The target, a bacterial gluconate 2-dehydrogenase subunit 3 family protein: MERDFFTRRTFLHLLKSSASKSAIYLSLPTILSACQDARKNQLAETAFRNLSQTEALEFDAIAERILPATDSPGAREAGVVYFFDNVLEDRIEALNILTNGLLELQKNTVSEFNSPFFHSLSPLEQDQLLKSIENTEFFLTARYLTIAGMFALPEYGGNKNLVGDKLIGFEDHLGWTTPFGHYDADYMEKGE

The starting design, a 63-residue minibinder: MNEEEAEELLFEALDYVDEVEEKTDDPKEIEEAEKFLDNVIDLAIEVGKEGKKERKKARKEFQ

Here is the predicted structure of the unmutated complex.
């Protein structure tokens, strides 16, 4: 079902609103410039500077569960993990929240599924673990950064007009299924 | 111009394009409005790059 009324302005306000739940706030100029650099780094396969290779694999898997591929590219193809690495430079408090939260997620991965890595789990197992932490500062920060990093896609870059429409489609897939998903629903009225 | 000012200008440019599209069907007028928005986006990207340089400079001064 298409949403004909979603505009670039509405998408940018939605992104700004999700920032209030995050440990980090990024201005739109910062997001836009970091996405441009992230796309360049993705295409060049530049080594990560602030995330380890293992951490990058884990956040890549987390981001893909937040915004999975559909008929449109998901967070993995968008290179969101390169955006994470770029914006965490010189933001040590946010980096610590993400790395410490990842360590806790990995502990849960071991205890629940006897695996050392979140990225090696099935999507259903990944979604189960993420649901258990969906209200934490860790998850809400990762969600905010994932949404912001989607501007790195070519179809979203440089005033491209369908960013809002693509994100609306991704929101329909953010786990609003009966057995799973409520990643941004904690502020939506359940009765309304 | 700082990042907050560039962000406000970006929202104003988006509003301007929406207003033009509501008032006219002339594709040349719409194209000109979209070109203005593109310029504001390019400005915002440059402001974001300068903000990154300022943060690196400030961090080095504090060790």
């Amino acid at each position: 079902m298409e949403r004909d009324f979603f505009t670039r302005r509405t998408f940018l306000h939605l992104l700004k609103s999700s920032a209030s739940k995050s440990a980090i706030y990024l201005s739109l100029p910062t997001i836009l410039s970091a996405c441009q650099d992230a796309r360049k780094n993705q295409l060049a396969e530049t080594a990560f500077r602030n995330l380890s290779q293992t951490e990058a694999l884990e956040f890549d898997a987390i981001a893909e569960r937040i915004l999975p591929a559909t008929d449109s590219p998901g967070a993995r193809e968008a290179g969101v993990v390169y955006f994470f690495d770029n914006v965490l430079e010189d933001r040590i408090e946010a980096l610590n929240i993400l790395t410490n939260g990842l360590l806790e997620l990995q502990k849960n991965t071991v205890s629940e599924f006897n695996s050392p890595f979140f990225h090696s789990l099935s999507p259903l197992e990944q979604d189960q673990l993420l649901k258990s932490i969906e209200n934490t500062e860790f998850f809400l920060t990762a969600r905010y950064l994932t949404i912001a990093g989607m501007f790195a896609l070519p179809e979203y870059g440089g005033n491209k007009n369908l960013v809002g429409d693509k994100l609306i489609g991704f929101e329909d897939h953010l786990g609003w299924t009966t057995p799973f998903g409520h990643y941004d629903a904690d502020y939506m009225e359940k009765g309304e | 111009m700082n990042e907050e000012e560039a962000e406000e200008l970006l929202f104003e440019a988006l509003d301007y394009v929406d207003e033009v599209e509501e008032k006219t069907d002339d594709p040349k007028e719409i194209e000109e409005a979209e070109k203005f928005l593109d310029n504001v986006i390019d400005l915002a990207i440059e402001v974001g790059k300068e903000g990154k340089k300022e943060r690196k400079k400030a961090r080095k001064e504090f060790q």

The site was mostly helical, with a hydrophobic patch (target Leu12, Leu28, Pro29 and Leu32) bordered by Arg8, Arg9 and polar residues such as Ser27, Thr30, Ser33 and Gln36. The binder's first helix met it through Glu3, Glu7, Leu10, Phe11, Leu14 and Asp15. Its second helix added Ala44, Ile45, Lys49 and Arg59.

All structures and outcomes here were computed, and none was measured at the bench. Each round was compared with the parent, meaning the best design up to that point.

## Round 1: E7R/E34D

Binder Glu7, in helix 1, hydrogen-bonded to target Tyr25 and the backbone of Leu28, and also rested against that leucine. Binder Glu34, in helix 2, only grazed target Arg8 and Asn159. The double mutant ranked far worse.

It could not be placed reliably on the target. The charge reversal was the likelier cause, since an arginine side chain cannot accept hydrogen bonds as a carboxylate does.

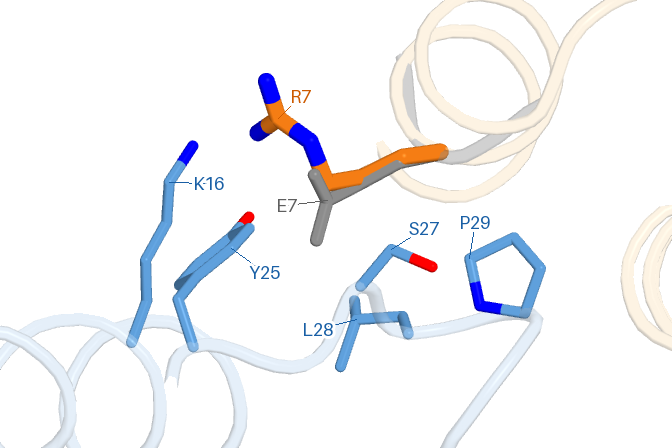
E7R overlaid on the parent's pose, with the old side chain gray, the new one orange, and target residues including Tyr25 and Leu28 blue. Throughout, dashed lines are the polar contacts of just the one model drawn; the text follows the consensus of the predictions, so the two can differ.

## Round 2: F11M/E34I/G48H/R59K

Binder Phe11 lay against target Leu12 and Leu28, and Arg59 formed a salt bridge with target Asp90. Glu34 was peripheral, while Gly48 brushed target Pro29, Thr30 and Ser33. Predicted affinity fell sharply.

No dependable binding mode emerged. A histidine ring may not have fitted where glycine had sat, though four simultaneous mutations left the blame uncertain.

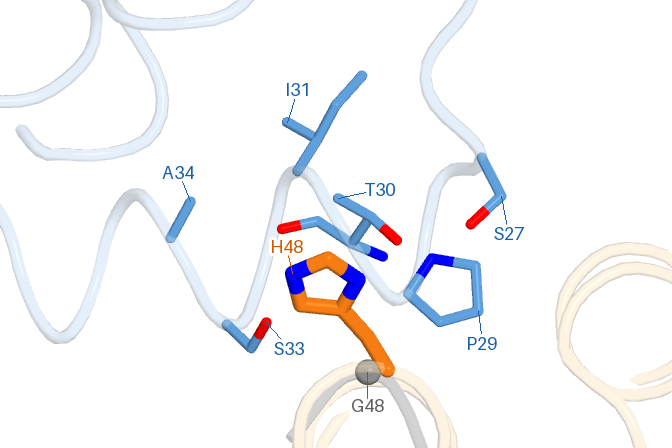
G48H superimposed on the parent's pose, near target Pro29, Thr30 and Ser33.

## Round 3: F11K/R59G

This pair replaced the binder's aromatic contact with target Leu12 and Leu28 and its salt bridge to target Asp90. The ranking was essentially unchanged, and the parent stayed.

Neither new residue held a consistent contact, while binder Asp18 gained a hydrogen bond to target His13. Both old side chains appeared dispensable, unless that new bond masked a cost.

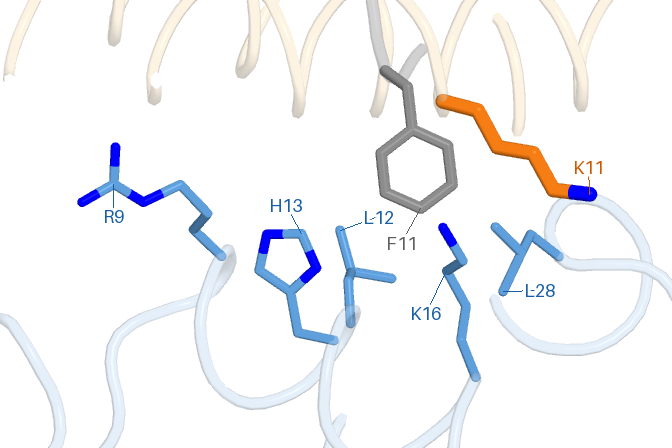
F11K beside target Leu12, His13, Lys16 and Leu28.

## Round 4: G48Y/K56A

Both helix 2 residues made only glancing contact, Gly48 with target Pro29, Thr30 and Ser33, and Lys56 with target Glu89 and Asp90. The variant underperformed in silico.

Its position on the target was uncertain. As in round 2, a ring at position 48 plausibly kept the helix from approaching closely.

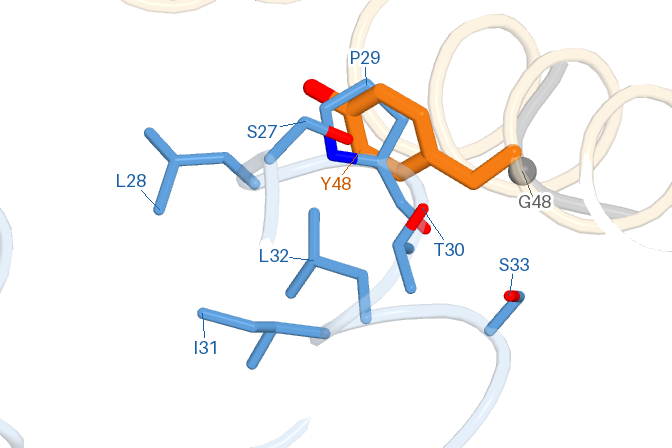
G48Y overlaid on the parent's pose, with target Ser27 through Ser33.

## Round 5: E3L/G48L

Binder Glu3 hydrogen-bonded to target Ser27 and Thr30 and leaned on Pro29, the same stretch that binder Gly48 faced. Changing both to leucine was computed to be strongly unfavorable.

The prediction settled on no clear arrangement. Leucine could not replace the glutamate's hydrogen bonds and probably crowded position 48, so either mutation could have been responsible.

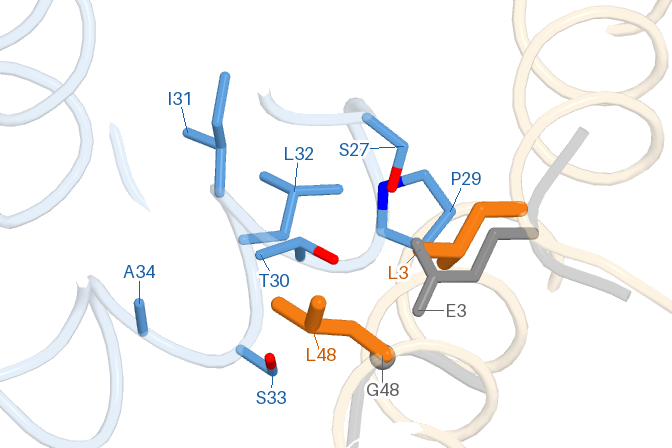
E3L/G48L placed on the parent's pose, around target Ser27, Pro29, Thr30 and Ser33.

## Round 6: E34D/D38S

On helix 2, Glu34 scarcely reached target Arg8 and Asn159, and Asp38 had no regular partner. The pair ranked better and became the new parent.

Asp34 formed a salt bridge with target Lys160, while Ser38 remained unengaged. Binder Arg59 lost its packing against target Asp90 but kept the salt bridge. The shorter acid may have positioned its charge better, although its effect was not separated from that of D38S.

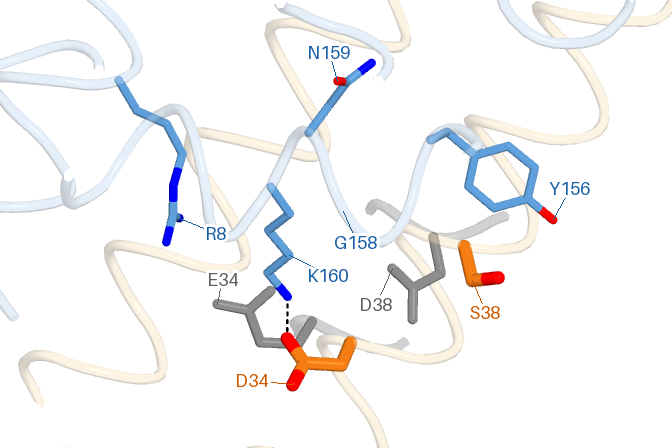
E34D/D38S with target Arg8, Asn159 and Lys160.

## Round 7: A44G/K49Q

Binder Ala44 sat against target Pro29. Binder Lys49 hydrogen-bonded to target Gln36 but lay near the like charge of target Lys40. The mutations were predicted to destabilize the complex.

Gln49 bonded to target Gln36 and the Ser33 backbone, while Gly44 only skimmed the surface. The binder shifted, gaining some packing elsewhere but losing the salt bridges from its Asp15 and Lys52 to target Arg9 and Glu89. Glycine's missing methyl group and poor helix propensity may have outweighed the gains.

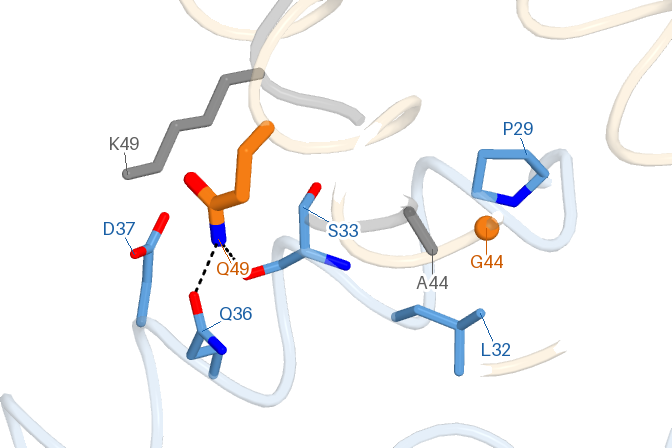
A44G/K49Q facing target Pro29, Ser33 and Gln36.

## Round 8: D18M/D34S/D42W/G48T

Binder Asp18 and Asp34 formed salt bridges with target Arg8 and Lys160, respectively. Binder Asp42 had no stable contact, and Gly48 only marginal ones. This combination underperformed by a wide margin in silico.

There was no trustworthy pose to inspect. Removing both charge pairs and putting a branched side chain at position 48 were plausible causes, and the tryptophan's role was unknown.

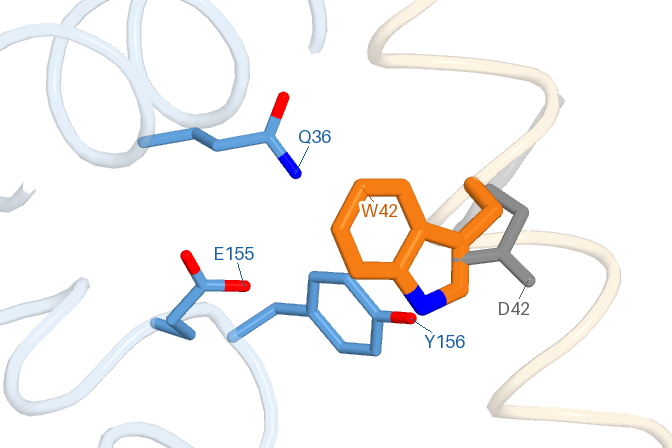
D42W overlaid on the parent's pose, near target Gln36, Glu155 and Tyr156.

## Round 9: L10Q/S38Q

Binder Leu10 nestled against target Leu28, whereas Ser38 made no lasting contact. Predicted affinity decreased greatly.

In a shifted pose, Gln10 touched target Leu28 and Leu32, and Gln38 hydrogen-bonded to target Asn159 and the Lys160 backbone. Binder Lys52 lost its bridge to target Glu89. Pressing a polar amide into the hydrophobic patch may have cost more than the new bonds returned.

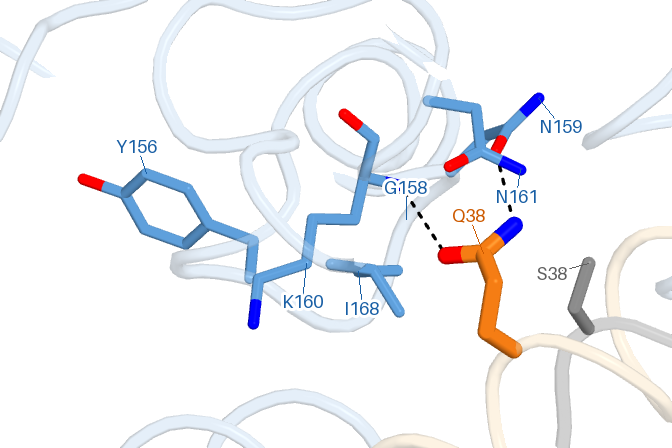
S38Q beside target Asn159, Lys160 and Asn161.

## Round 10: D18I/I41F/D42I/R55H

Binder Asp18 paired with target Arg8, Ile41 grazed target Leu32 and Tyr156, Asp42 was free, and Arg55 sat near target Arg91. The result ranked far below the parent.

The binder moved, bringing Phe41 against target Leu32, Phe151, Gly157 and Gly158, and Ile18 against target Arg9. Ile42 and His55 made little or no contact. The added packing apparently did not repay the loss of Asp18's salt bridge and of those from binder Lys52 and Lys56 to target Glu89.

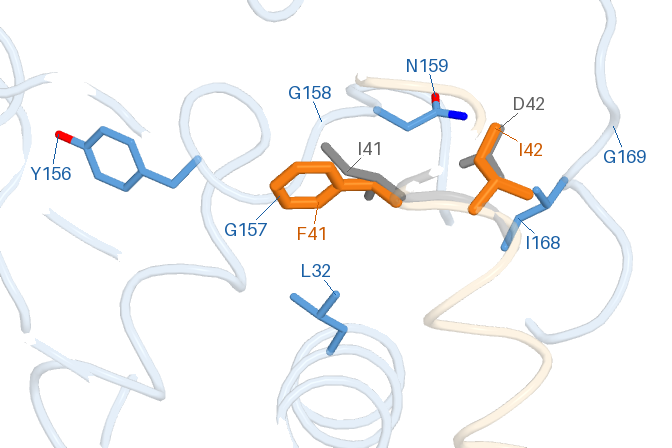
I41F/D42I with the parent laid onto the new pose, near target Leu32, Gly157 and Gly158.

## Round 11: R55K/R59K

Binder Arg55 lay close to target Arg91, and Arg59 bridged to target Asp90. Swapping both for lysine was predicted to destabilize the complex severely.

The lysines reproduced both the repulsion and the salt bridge. Elsewhere, binder Lys52 and Lys56 let go of target Glu89 and Ile45 left target Ser33, while new contacts formed with target Arg9 and Asp37. These exchanges did not explain so large a drop.

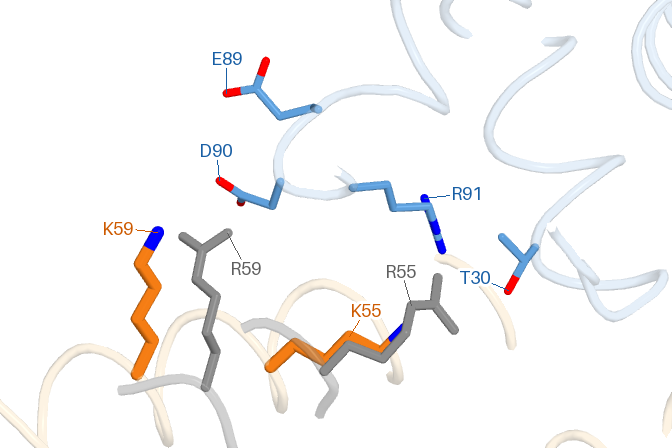
R55K/R59K opposite target Glu89, Asp90 and Arg91.

## Round 12: E7A/D18V

In this parent, Glu7 bonded to the backbone of target Leu28 and lay along Leu28 and Pro29, while binder Asp18 paired with target Arg8. Replacing both acids was computed to be highly unfavorable.

Ala7 hardly reached the target. Binder Val18, Val17 and Glu21 picked up contacts with target Phe5, which seemingly could not make up for the missing hydrogen bond and salt bridge.

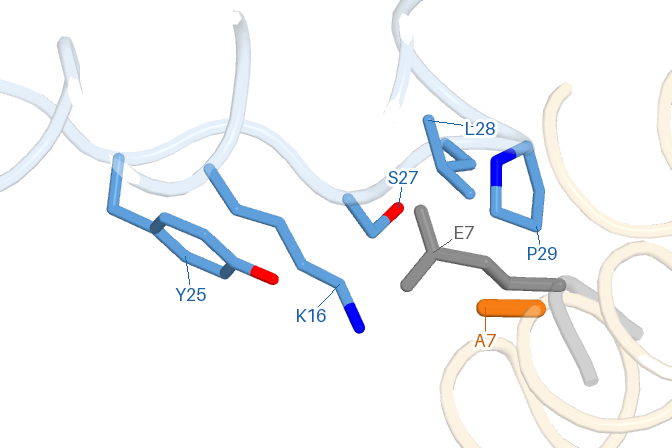
E7A next to target Tyr25, Leu28 and Pro29.

## Round 13: E21V/I45R/K49Q/R59K

Binder Glu21 had no consistent partner, and Ile45 covered target Leu32, Ser33 and Gln36. Lys49 bonded to target Gln36, and Arg59 paired with target Asp90. The variant outperformed the parent in silico, so all four mutations were carried forward.

The pose shifted, with Val21 against target Phe5 and Arg9. Arg45 still covered target Leu32 and Gln36 and added a hydrogen bond to the Gly157 backbone. Gln49 bonded to target Gln36, Asp37 and the Ser33 backbone, and Lys59 kept the salt bridge. Binder Asp18 replaced Asp15 as the partner of target Arg9.

K49Q and R59K had each appeared in a lower-ranked variant, which suggested that the gain depended on Val21, Arg45 or the combination.

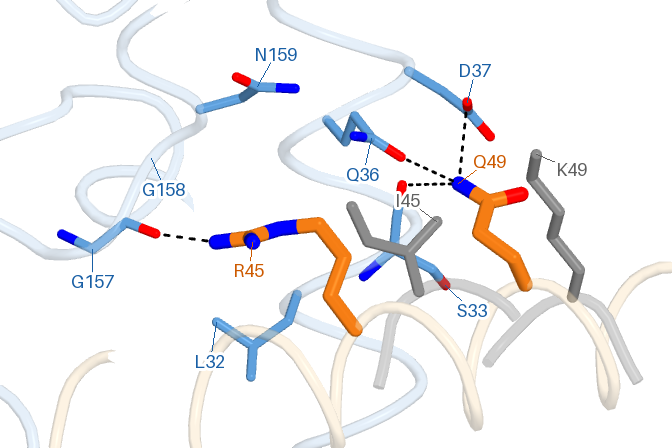
I45R/K49Q among target Leu32, Ser33, Gln36, Asp37 and Gly157.

## Round 14: A6V/E7L

Binder Ala6 lightly touched target Pro29. Its neighbor Glu7 lay along target Ser27 to Pro29, bonding to Tyr25 and the Leu28 backbone. The hydrophobic pair ranked much worse.

No convincing pose was found. Leucine is close to glutamate in size, so the missing hydrogen bonds were a likely cause, though valine's weak helix preference may have contributed.

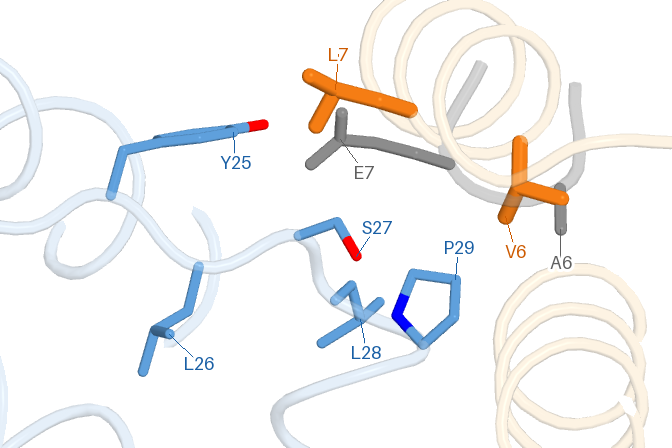
A6V/E7L alongside target Tyr25 through Pro29.

## Round 15: R45V/V47M

Binder Arg45 stretched across target Leu32 and Gln36 to the Gly157 backbone, and binder Val47 had no regular contact. Predicted affinity decreased.

Val45 preserved the packing without the hydrogen bond, and Met47 just reached target Pro29. The binder also shifted, bringing its Phe36 onto target Phe170 and Phe180. The result fitted a benefit from arginine's reach and polar tip, without isolating it.

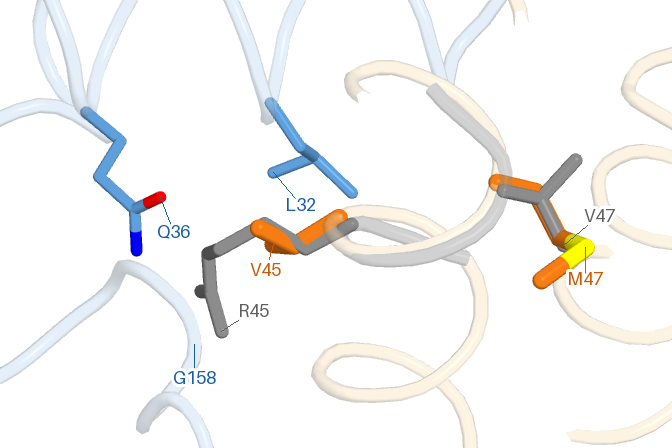
R45V/V47M with the parent laid onto the new pose, near target Leu32, Gln36 and Gly158.

## Round 16: E7V/A33V

Binder Glu7 held its bonds to target Tyr25 and Leu28, while Ala33 made faint contact with target Phe5. In silico, the double valine mutant underperformed badly.

Val7 rested on target Pro29 and Val33 on target Phe5, but the glutamate's bonds were gone, as was the one from binder Gln49 to target Asp37. Again, nonpolar contact seemed a poor substitute for the carboxylate at position 7.

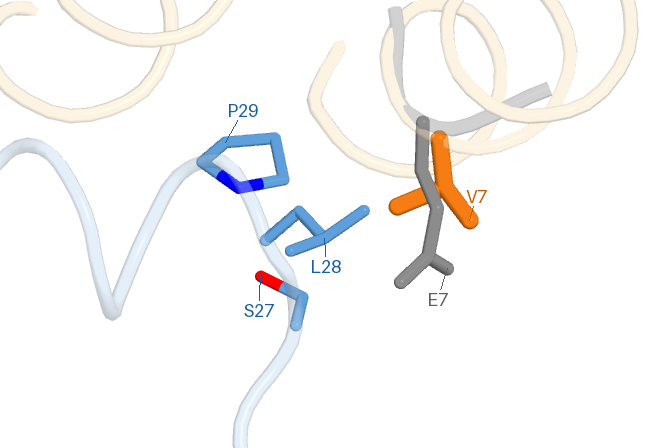
E7V with the parent laid onto the new pose, beside target Ser27, Leu28 and Pro29.

## Round 17: Q49N/K52H

Binder Gln49 bonded to target Gln36, Asp37 and the Ser33 backbone, and binder Lys52 formed a salt bridge with that same aspartate. The mutations were computed to be favorable, and the variant became the parent.

Asn49 hydrogen-bonded to target Ser33 and Gln36, while His52 only brushed target Ser33 and Asp37. The contacts did not account for the gain, since both strong interactions with Asp37 disappeared. Perhaps the shorter amide fitted with less strain.

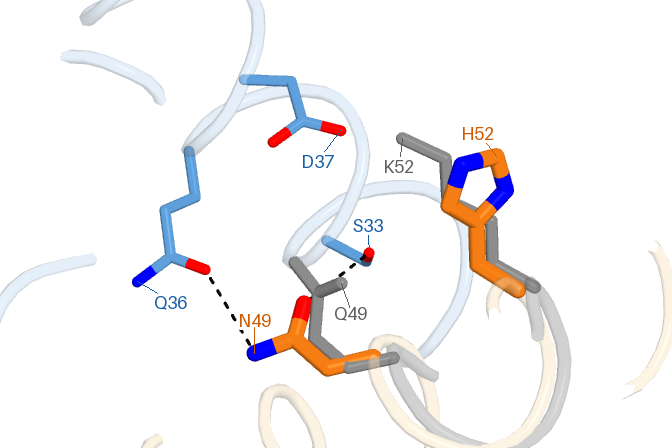
Q49N/K52H facing target Ser33, Gln36 and Asp37.

## Round 18: F11A/I30F/K35H/I41E

Binder Phe11 touched target Lys16 and Leu28, Ile30 touched target Phe5, and Lys35 was unengaged. Ile41 sat among target Arg8, Leu32 and Gly157. Predicted affinity dropped steeply.

Ala11 and His35 made no stable contact, and Phe30 spread over target Glu2, Phe5 and Phe6. Glu41 formed a salt bridge with target Arg8 while still lying against Leu32. Partly burying that charge may have been costly, and Phe11 may have mattered more in this pose than in round 3.

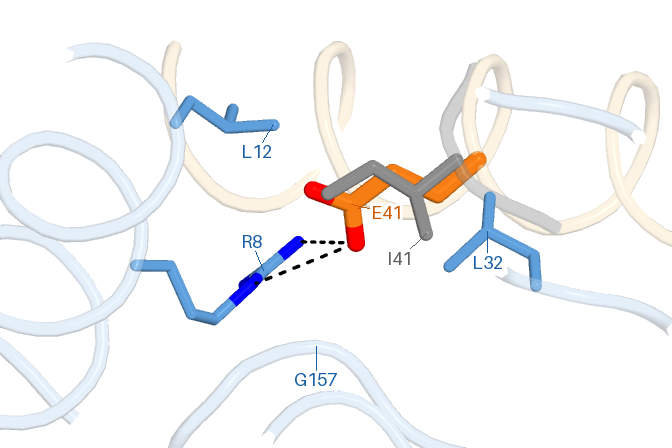
I41E with the parent laid onto the new pose, among target Arg8, Leu12, Leu32 and Gly157.

## What the predictions favored

The best design came from round 17 and ranked far better than the start, with a confidently predicted interface. It carried E21V/E34D/D38S/I45R/K49N/K52H/R59K.

Its sequence: MNEEEAEELLFEALDYVDEVVEKTDDPKEIEEADKFLSNVIDLAREVGNEGHKERKKAKKEFQ

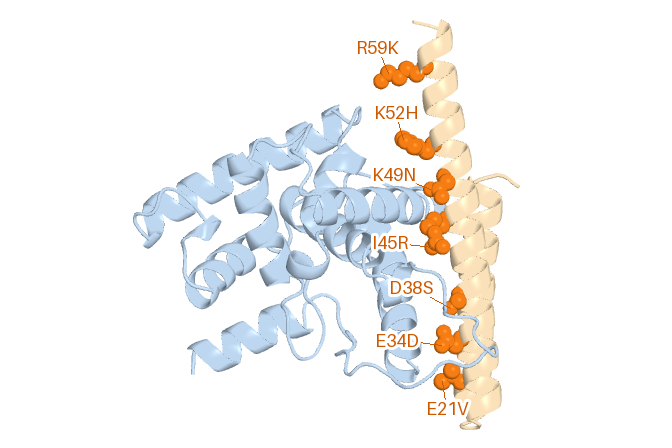
The final complex, with the target pale blue, the binder pale orange and the side chains that differ from the start as orange spheres.

On binder helix 1, the predictions favored acids flanking a hydrophobic stripe. Glu3 bonded to target Ser27 and Thr30, Glu7 to target Tyr25 and the Leu28 backbone, and Asp18 to target Arg9 and His13. Between them, Leu10, Leu14 and the less clearly required Phe11 covered target Leu28 and Leu12. Binder Val17 and Val21 joined Ile30 and Leu37 from helix 2 around target Phe5.

On helix 2, they favored Asp34 and Ser38 as polar partners for target Arg8, and nonpolar Ile41 against target Leu32. Further along came a long hydrogen-bond donor at 45 to reach the target's Gly157 backbone, a short amide at 49 for target Ser33 and Gln36, and a possibly optional positive charge at 59 for target Asp90.

The clearest things to avoid were replacing binder Glu7 or Asp18 and enlarging Gly48. Every such variant ranked lower, though each carried other mutations too. Single rounds also argued against a polar residue at 10, an acid at 41 and glycine at 44. Extra contacts alone were a poor guide, since several variants gained packing or hydrogen bonds and still fell in predicted affinity.